A minibinder against a HIT domain-containing protein

The target, a HIT domain-containing protein from the Microgenomates group: MPKCIFCSIVQGEEPAQIVYEDPQSLAFLDKYPQSRGHLQLIPKKHYPRIYEIPEMGAFFTVAGRVIRAIIPVLGADHVTIATFGRQVTHAHLWIVPQYDREGEIKEGFGRKTTREEQKELVRALRVALKGV

The starting binder, 93 residues long: NDEDDLFLRIEWYKDGFILEFFINRDDDEINKKIIKQLYEMLSEKFDDVEELPPDPSYSGPSYRLRAYVPLEKSSLAEASDVIREFYQQVLKQ

The two are predicted to dock like this:
């Protein structure tokens, strides 16, 4: 059967810039972010859609905690959460920080982040998300 | 076609968040039924619910509902029941 790319990230078989992890959830930087600090938040177990997560409330609690922690570090004005799922059938939330006068957010890929940009961002986000 | 999905967008602000539901099925009578049901569900949980005008960049019938949820009144976790019901109502069509 085809291998889910998000499951591969959870198992350490696909590289990702992980910034948050707990026993049930994982958050990592999007490779093609819509904005600076665009994260994917996923359950570690494979569920095809967000509404199939058994403890959906707990998952969204994590999302809220992540958002509150990253806003001050990134200087974000607000945060967009989106449930695009057609490209990857593993439940996920896009967490997309918005910085005053941002463009529209749509399904698809943004600009690929350079290695140097990711390194600085990962460090800042990991510090912010410690103990979330 | 390409933008005929049903999706959720949440805008998280300092003091609250906006739940926005977008409904764009081919059958407009189904859209109207879903919107009415969703409006009723949202209004039971939240005080500030409104239907928005159609998105002008989208060519088919489209319906948008928006609810503002103050963080002192609720959380994303508490809103998750409405989110789950929204997707279940959509999938029954």
């Amino acid at each position: 059967m085809p291998k889910c790319i998000f499951c591969s990230i959870v198992q350490g078989e696909e590289p990702a810039q992980i910034v948050y992890e707990d026993p049930q959830s994982l958050a990592f930087l999007d490779k093609y972010p819509q904005s600076r600090g665009h994260l994917q938040l996923i359950p570690k177990k494979h569920y095809p859609r967000i509404y199939e997560i058994p403890e959906m409330g707990a998952f969204f609690t994590v999302a809220g905690r992540v958002i509150r922690a990253i806003i001050p570090v990134l200087g974000a004005d607000h945060v967009t959460i989106a449930t695009f799922g057609r490209q990857v059938t593993h439940a996920h939330l896009w967490i997309v920080p918005q910085y005053d006068r941002e463009g529209e957010i749509k399904e698809g890929f943004g600009r690929k982040t350079t290695r140097e940009e990711q390194k600085e961002l990962v460090r800042a986000l990991r510090v912010a998300l410690k103990g979330v | 076609n390409d933008e005929d999905d049903l999706f959720l967008r949440i805008e998280w602000y300092k003091d609250g968040f906006i739940l926005e539901f977008f409904i764009n099925r081919d059958d407009d009578e189904i859209n109207k039924k879903i919107i009415k049901q969703l409006y009723e569900m949202l209004s039971e949980k939240f005080d500030d619910v409104e239907e928005l005008p159609p998105d002008p960049s989208y060519s088919g019938p489209s319906y948008r509902l928006r609810a503002y949820v103050p963080l002192e009144k609720s959380s994303l976790a508490e809103a998750s029941d409405v989110i789950r019901e929204f997707y279940q109502q959509v999938l029954k069509q």

The target site joined a helical face, including I50, Y51, M56, G57, F60, G64 and R68, to a strand running from D77 to A82 and the loop after it. The binder laid its first strand along that strand and its second helix against the helical face.

Nothing was measured in a lab: the structures were predicted, and each effect was judged by a computed score. Every candidate was compared with the reference, the best design up to then, and all substitutions were in the binder.

Candidate 1 carried W12D and R84W. W12, on the first strand, had rested against target G64, I67, R68 and V79 and paired with the V79 backbone. R84, on the second helix, had touched target M56 and hydrogen-bonded to the Y51 and I53 backbones. The candidate scored far below the reference, with no reliable placement on the target. Aspartate probably suited the largely nonpolar W12 patch poorly, although either substitution could have been responsible.

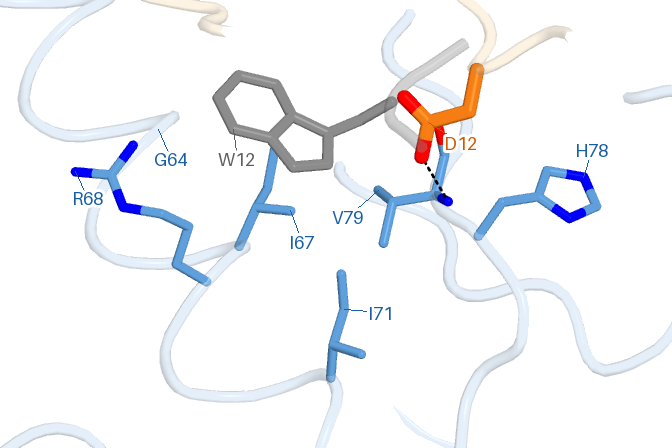
W12D near target G64, I67, R68 and V79, with the old side chain gray, the new one orange and target residues blue. Throughout, dashed lines are the polar contacts of just the one model drawn; a bond that most other predictions lack is treated as absent in the text.

Candidate 2 combined L76E and Y87R in the second helix. L76 had contacted target F60, while Y87 had lain against target I50 and Y51 and hydrogen-bonded to T83. It was greatly inferior by the score, and its position was uncertain. Both substitutions brought charge to hydrophobic contacts, a likely cost because charged groups resist leaving water.

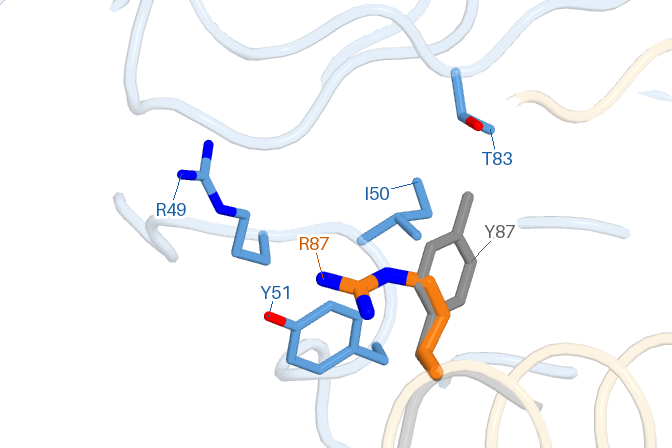
Y87R overlaid on the reference pose, near target I50, Y51 and T83.

Candidate 3 paired W12R, at the tryptophan beside target I67 and R68, with S80G, at a helix serine touching target M56 and F60. It scored far below the reference and found no dependable pose. Arginine may have been repelled by target R68, and glycine tends to destabilize helices.

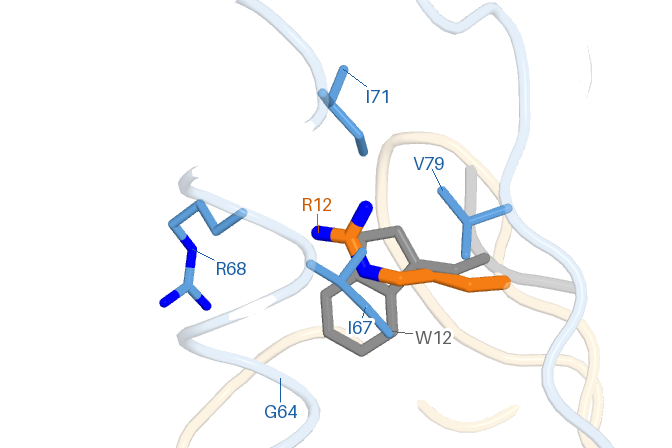
W12R near target G64, I67, R68 and V79.

Candidate 4 introduced L8R and I83A. L8, on the strand, had grazed target I81, A82 and T83, and I83, on the helix, had leaned on target M56 and F60. The result was inferior by the score. R8 formed a backbone hydrogen bond with target T83, and binder F7 reached target F60, but A83 only brushed target Y51. Those gains apparently did not replace the isoleucine's nonpolar bulk.

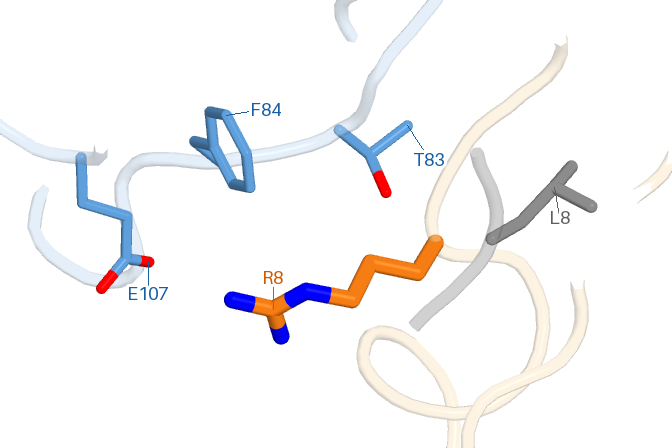
L8R near target T83, F84 and E107.

Candidate 5 made E11D, A77E, R84Y and Y87N. E11 had touched and hydrogen-bonded to target T80, A77 had sat against target G57, and R84 and Y87 had covered the target around Y51 and M56. It scored below the reference. D11 kept the hydrogen bond and N87 still met target Y51, but E77 had no stable partner and Y84 scarcely reached target M56. The loss was plausibly spread over several positions.

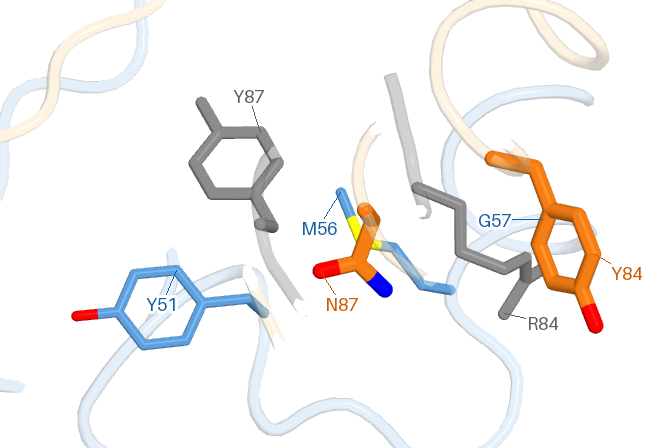
R84Y and Y87N near target Y51, M56 and G57, with the old binder overlaid on the new pose.

Candidate 6 carried L71I, K73E, L76M and S80A. The loop residues L71 and K73 had made no lasting target contact, whereas L76 had touched target F60, and S80 both M56 and F60. It was superior by the score and became the reference, carrying all four forward. The contacts at these positions were unchanged, so they did not explain the gain. Alanine may have helped by favoring the helix and removing a hydroxyl from a hydrophobic surface.

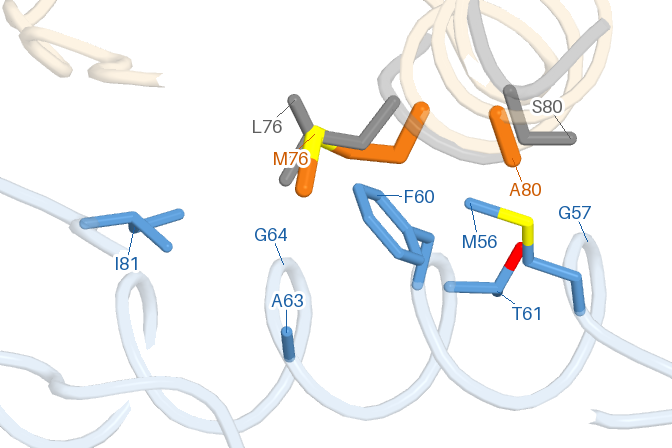
L76M and S80A near target M56, G57, F60 and T61.

Candidate 7 combined D2V, D4S, A77I and R84K. D2 had had no regular partner, D4 had formed a salt bridge with target R49, and A77 had met target G57. R84 had touched target M56 and hydrogen-bonded to the I53 and P54 backbones. The score fell far below the reference. The salt bridge disappeared, K84 kept the I53 bond and M56 contact, and binder E11 and W12 lost target T80 and R68, respectively. The bulkier I77, still against target G57, may have nudged the binder out of place.

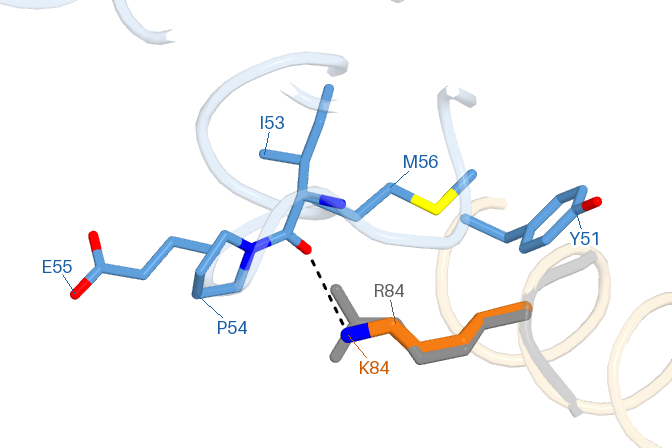
R84K near target I53, P54 and M56.

Candidate 8 had D4W and A80W, replacing the salt-bridge partner of target R49 and the alanine facing target M56 and F60. It was much inferior by the score. W4 only skimmed target R86, and W80 met target G57 and F60, while binder M76 lost F60 and E11 lost target T80. The large ring at 80 probably crowded a closely fitting helix.

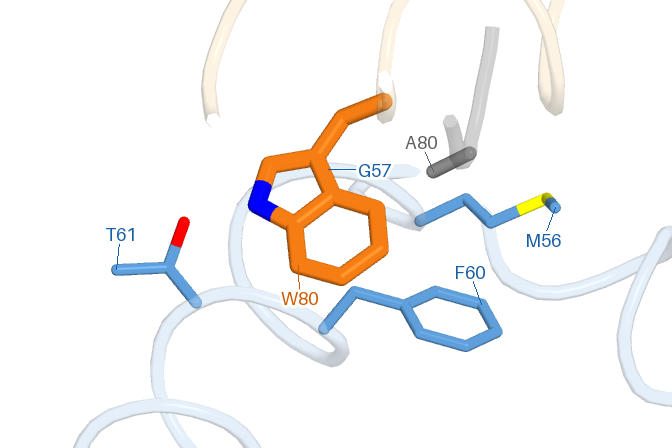
A80W near target M56, G57, F60 and T61.

Candidate 9 brought D4M, F7Y, R9E and Y87G. The old residues had contacted target R49, F84, T80 and Y51, respectively. It scored far below the reference. Y7 and E9 kept their partners, but the salt bridge went and G87 hardly reached target Y51. The binder shifted, with E11 leaving target T80 and W12 leaving target R68. Removing the ring at 87 was one plausible cause.

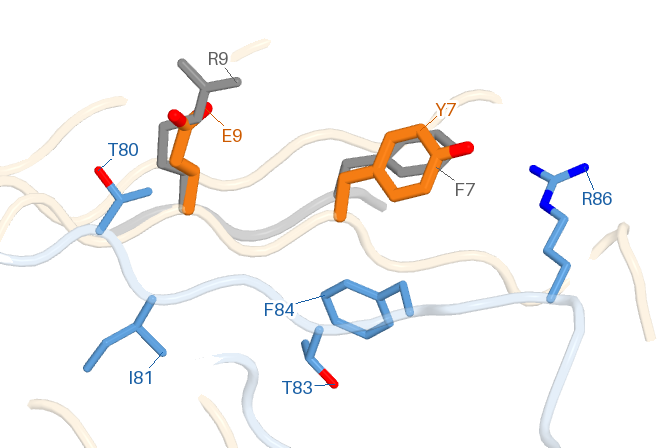
R9E and F7Y near target T80, I81, T83 and F84.

Candidate 10 made D4E, F7L, L8M and I10E. D4 had paired with target R49, F7 had touched target F84, and L8 had met target F60 and the T83 backbone. I10 had lain against target I81 and shared a backbone hydrogen bond with it. By the score, this was greatly inferior. E10 still touched I81 but lost that bond, and the salt bridge and the contacts of binder E11 with target T80 also vanished. A charge beside nonpolar I81 may have disrupted the strand pairing.

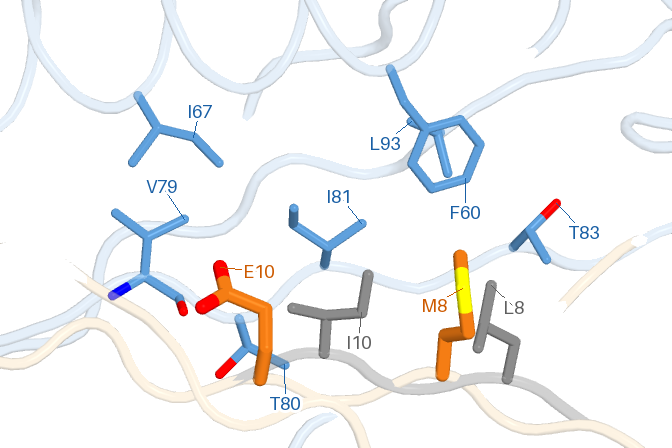
L8M and I10E near target F60, V79, I81 and T83.

Candidate 11 paired L6F and R9E on the first strand. L6 had made no consistent target contact, and R9 had rested on target T80. It scored above the reference and replaced it, so both substitutions stayed. F6 remained without a partner and E9 merely grazed target I81, leaving the gain unexplained by contacts. R9E had also been in candidate 9, a reminder that a group's outcome need not reflect each member.

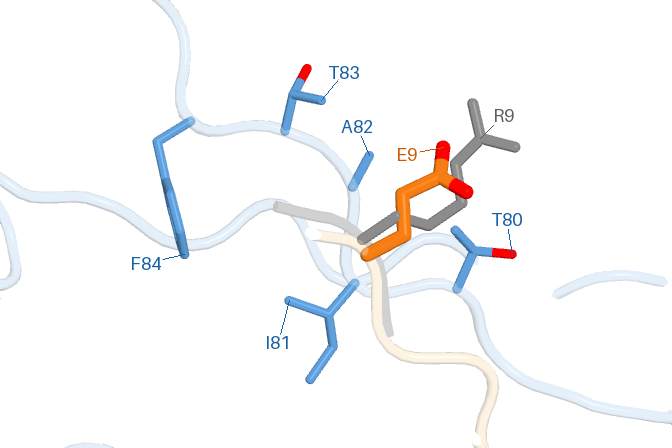
R9E near target T80, I81 and A82.

Candidate 12 introduced E9V and I83N. E9 had lightly touched target I81, and I83 had sat against target M56 and F60. The candidate was far inferior by the score. V9 made only glancing contacts, N83 kept M56 but lost F60, and binder E11 parted from target T80. Together with candidate 4, this suggested that position 83 needed a sizable hydrophobic side chain.

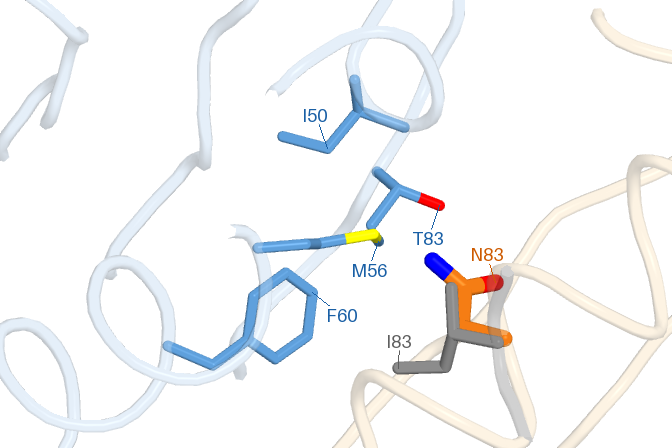
I83N near target I50, M56, F60 and T83.

Candidate 13 carried D4L, L8V, I71K and R84I. In the current reference, D4 had no persistent partner, L8 brushed target I81 to T83, and I71 touched target R68. R84 met target M56 and the Y51 and I53 backbones. The candidate scored far below it and could not be placed reliably. Lysine beside target R68 may have been unfavorable, and isoleucine could not supply the arginine's side-chain hydrogen bonds.

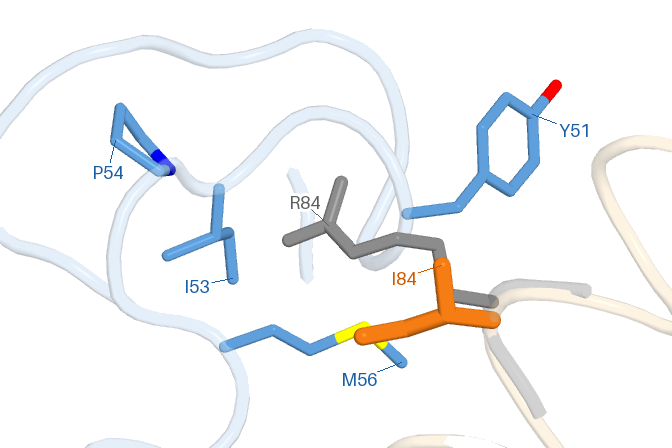
R84I overlaid on the reference pose, near target Y51, I53, P54 and M56.

Candidate 14 combined L8F and S57D. L8 had only skimmed target I81, A82 and T83, and S57, in a loop, had had no steady partner. It proved superior by the score, and both substitutions entered the reference. F8 settled against target I50, F60 and T83, while D57 still had no partner. The ring probably filled a hydrophobic space that leucine had occupied only partly.

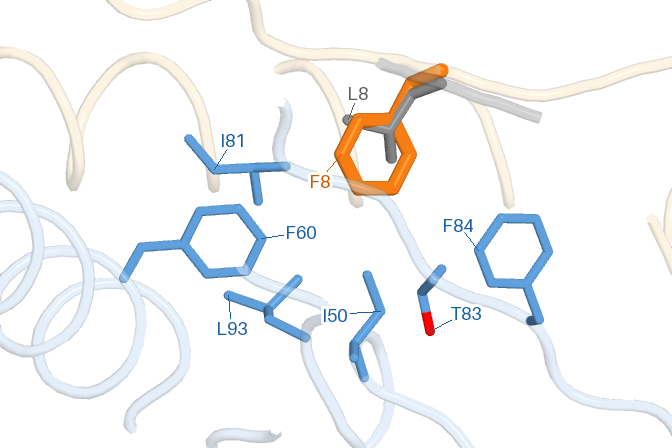
L8F near target I50, F60, I81 and T83.

Candidate 15 made E11H and A80V. E11 had touched and hydrogen-bonded to target T80, and A80 had faced target M56 and F60. It scored below the reference. H11 preserved both interactions and V80 added target G57, but binder A77 lost G57, and binder E73 lost a salt bridge it had been making with target R65. Even valine may have been too bulky at 80.

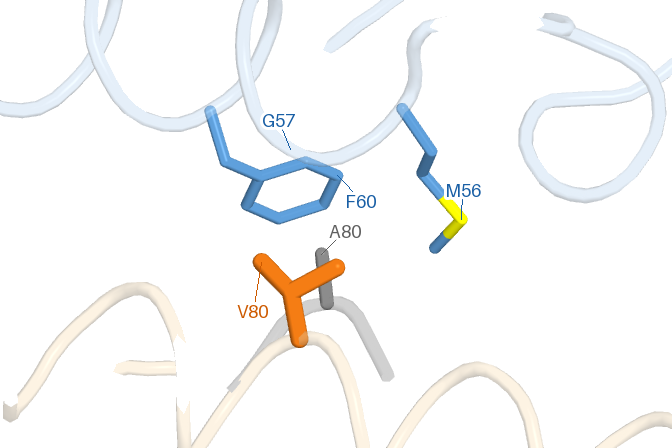
A80V near target M56, G57 and F60.

Candidate 16 restored four starting residues through F8L, E73K, M76L and A80S. F8 had contacted target I50, F60 and T83, E73 had paired with target R65, M76 had met target F60, and A80 both M56 and F60. The result was much inferior by the score. L8 hydrogen-bonded to target T83 through its backbone but lost I50 and F60. K73 made no salt bridge, and S80 lost target F60, though L76 kept it. Thinner hydrophobic coverage and the charge reversal probably both contributed.

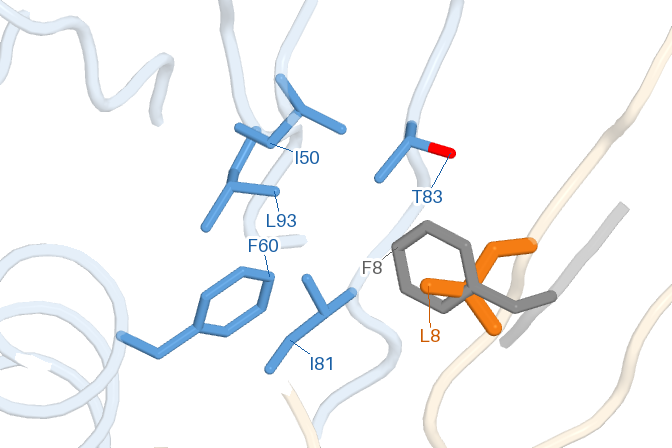
F8L near target I50, F60, I81 and T83.

Candidate 17 paired F8L, at the ring touching target I50, F60 and T83, with L91K, at a helix leucine resting on target Y51. It scored below the reference. K91 still lay against Y51, whereas L8 returned to grazing target I81 to T83. This supported a role for the ring at 8, although that substitution was never tested alone.

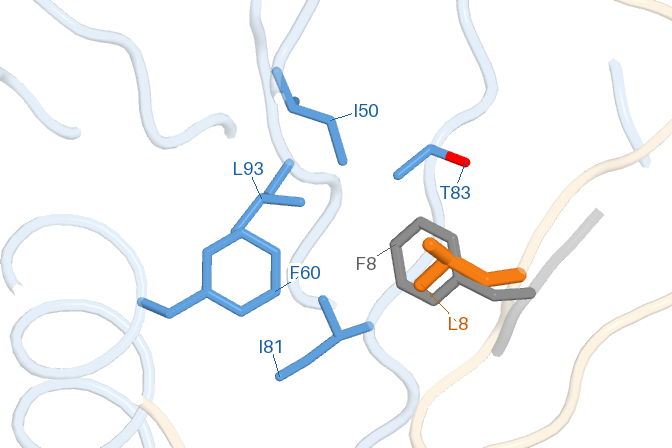
F8L near target I50, F60, T83 and L93.

Candidate 18 had R84K and Y87V. In this reference, R84 touched only target M56, and Y87 lay against target I50 and Y51. The score was about level, and the reference was retained. K84 kept M56, and V87 kept Y51 without I50. Similar chemistry apparently sufficed at these positions, perhaps because binder F8 also covered target I50.

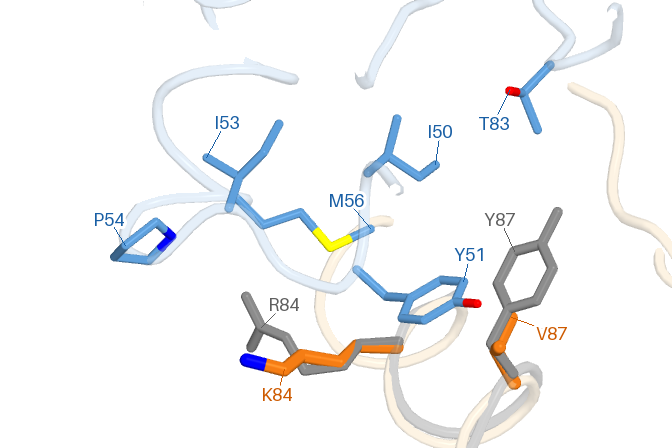
R84K and Y87V near target I50, Y51, M56 and T83.

Candidate 19 carried F8M, I10V, M76P and L91Y. F8 had met target I50, F60 and T83, and I10 had paired with target I81. M76 had touched target F60, and L91 target Y51. It scored far below the reference. V10 kept its pairing, P76 added target T61 and Y91 added target R49, but M8 made only faint contacts. Binder E11 and W12 lost target T80 and R68, respectively. Losing the ring at 8 and putting proline in the helix were both plausible causes.

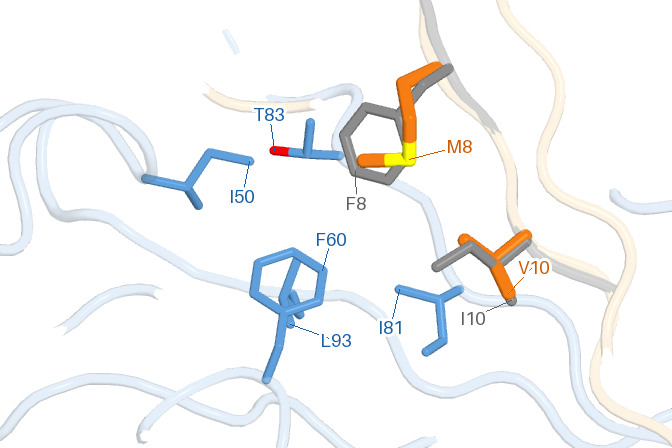
F8M and I10V near target I50, F60, I81 and T83.

The best design overall was candidate 14: NDEDDFFFEIEWYKDGFILEFFINRDDDEINKKIIKQLYEMLSEKFDDVEELPPDPDYSGPSYRLRAYVPIEESSMAEAADVIREFYQQVLKQ

It scored far above the start, with a confidently predicted interface, and carried L6F, L8F, R9E, S57D, L71I, K73E, L76M and S80A.

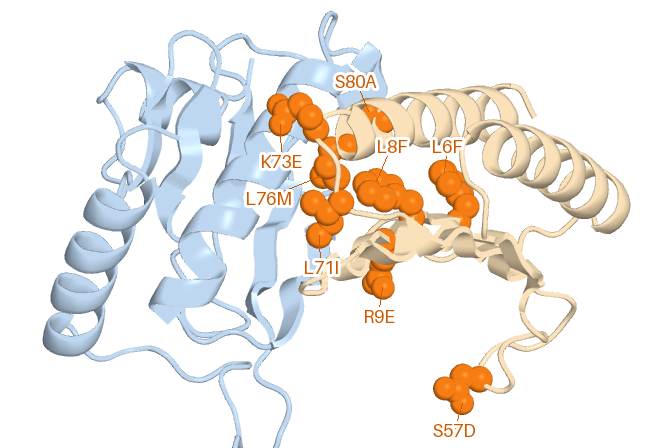
The final complex, with the target pale blue, the binder pale orange and side chains that differ from the start as orange spheres.

The predictions favored a paired strand and a close-fitting helix sharing the hydrophobic surface around target F60, though substitutions always came in groups and single roles remained inferences. On the binder strand, they favored an aromatic ring at 8 for target I50 and F60, a nonpolar residue at 10 against target I81, and tryptophan at 12 over target G64, I67 and R68. They also favored a hydrogen-bonding residue at 11 for target T80, a contact lost in many of the poorest candidates.

On the binder helix, the predictions favored methionine at 76, small alanines at 77 and 80, and isoleucine at 83, facing target M56, G57 and F60. Arginine or lysine served at 84 against target M56, and tyrosine or valine at 87 against target Y51, with leucine at 91 alongside. In the binder loop, glutamate at 73 complemented target R65. The changes to avoid, by these predictions, were charge at 10, 12 or 76, bulk at 77 or 80, a small or polar residue at 83, loss of the ring at 8, and glycine or proline in the contacting helix.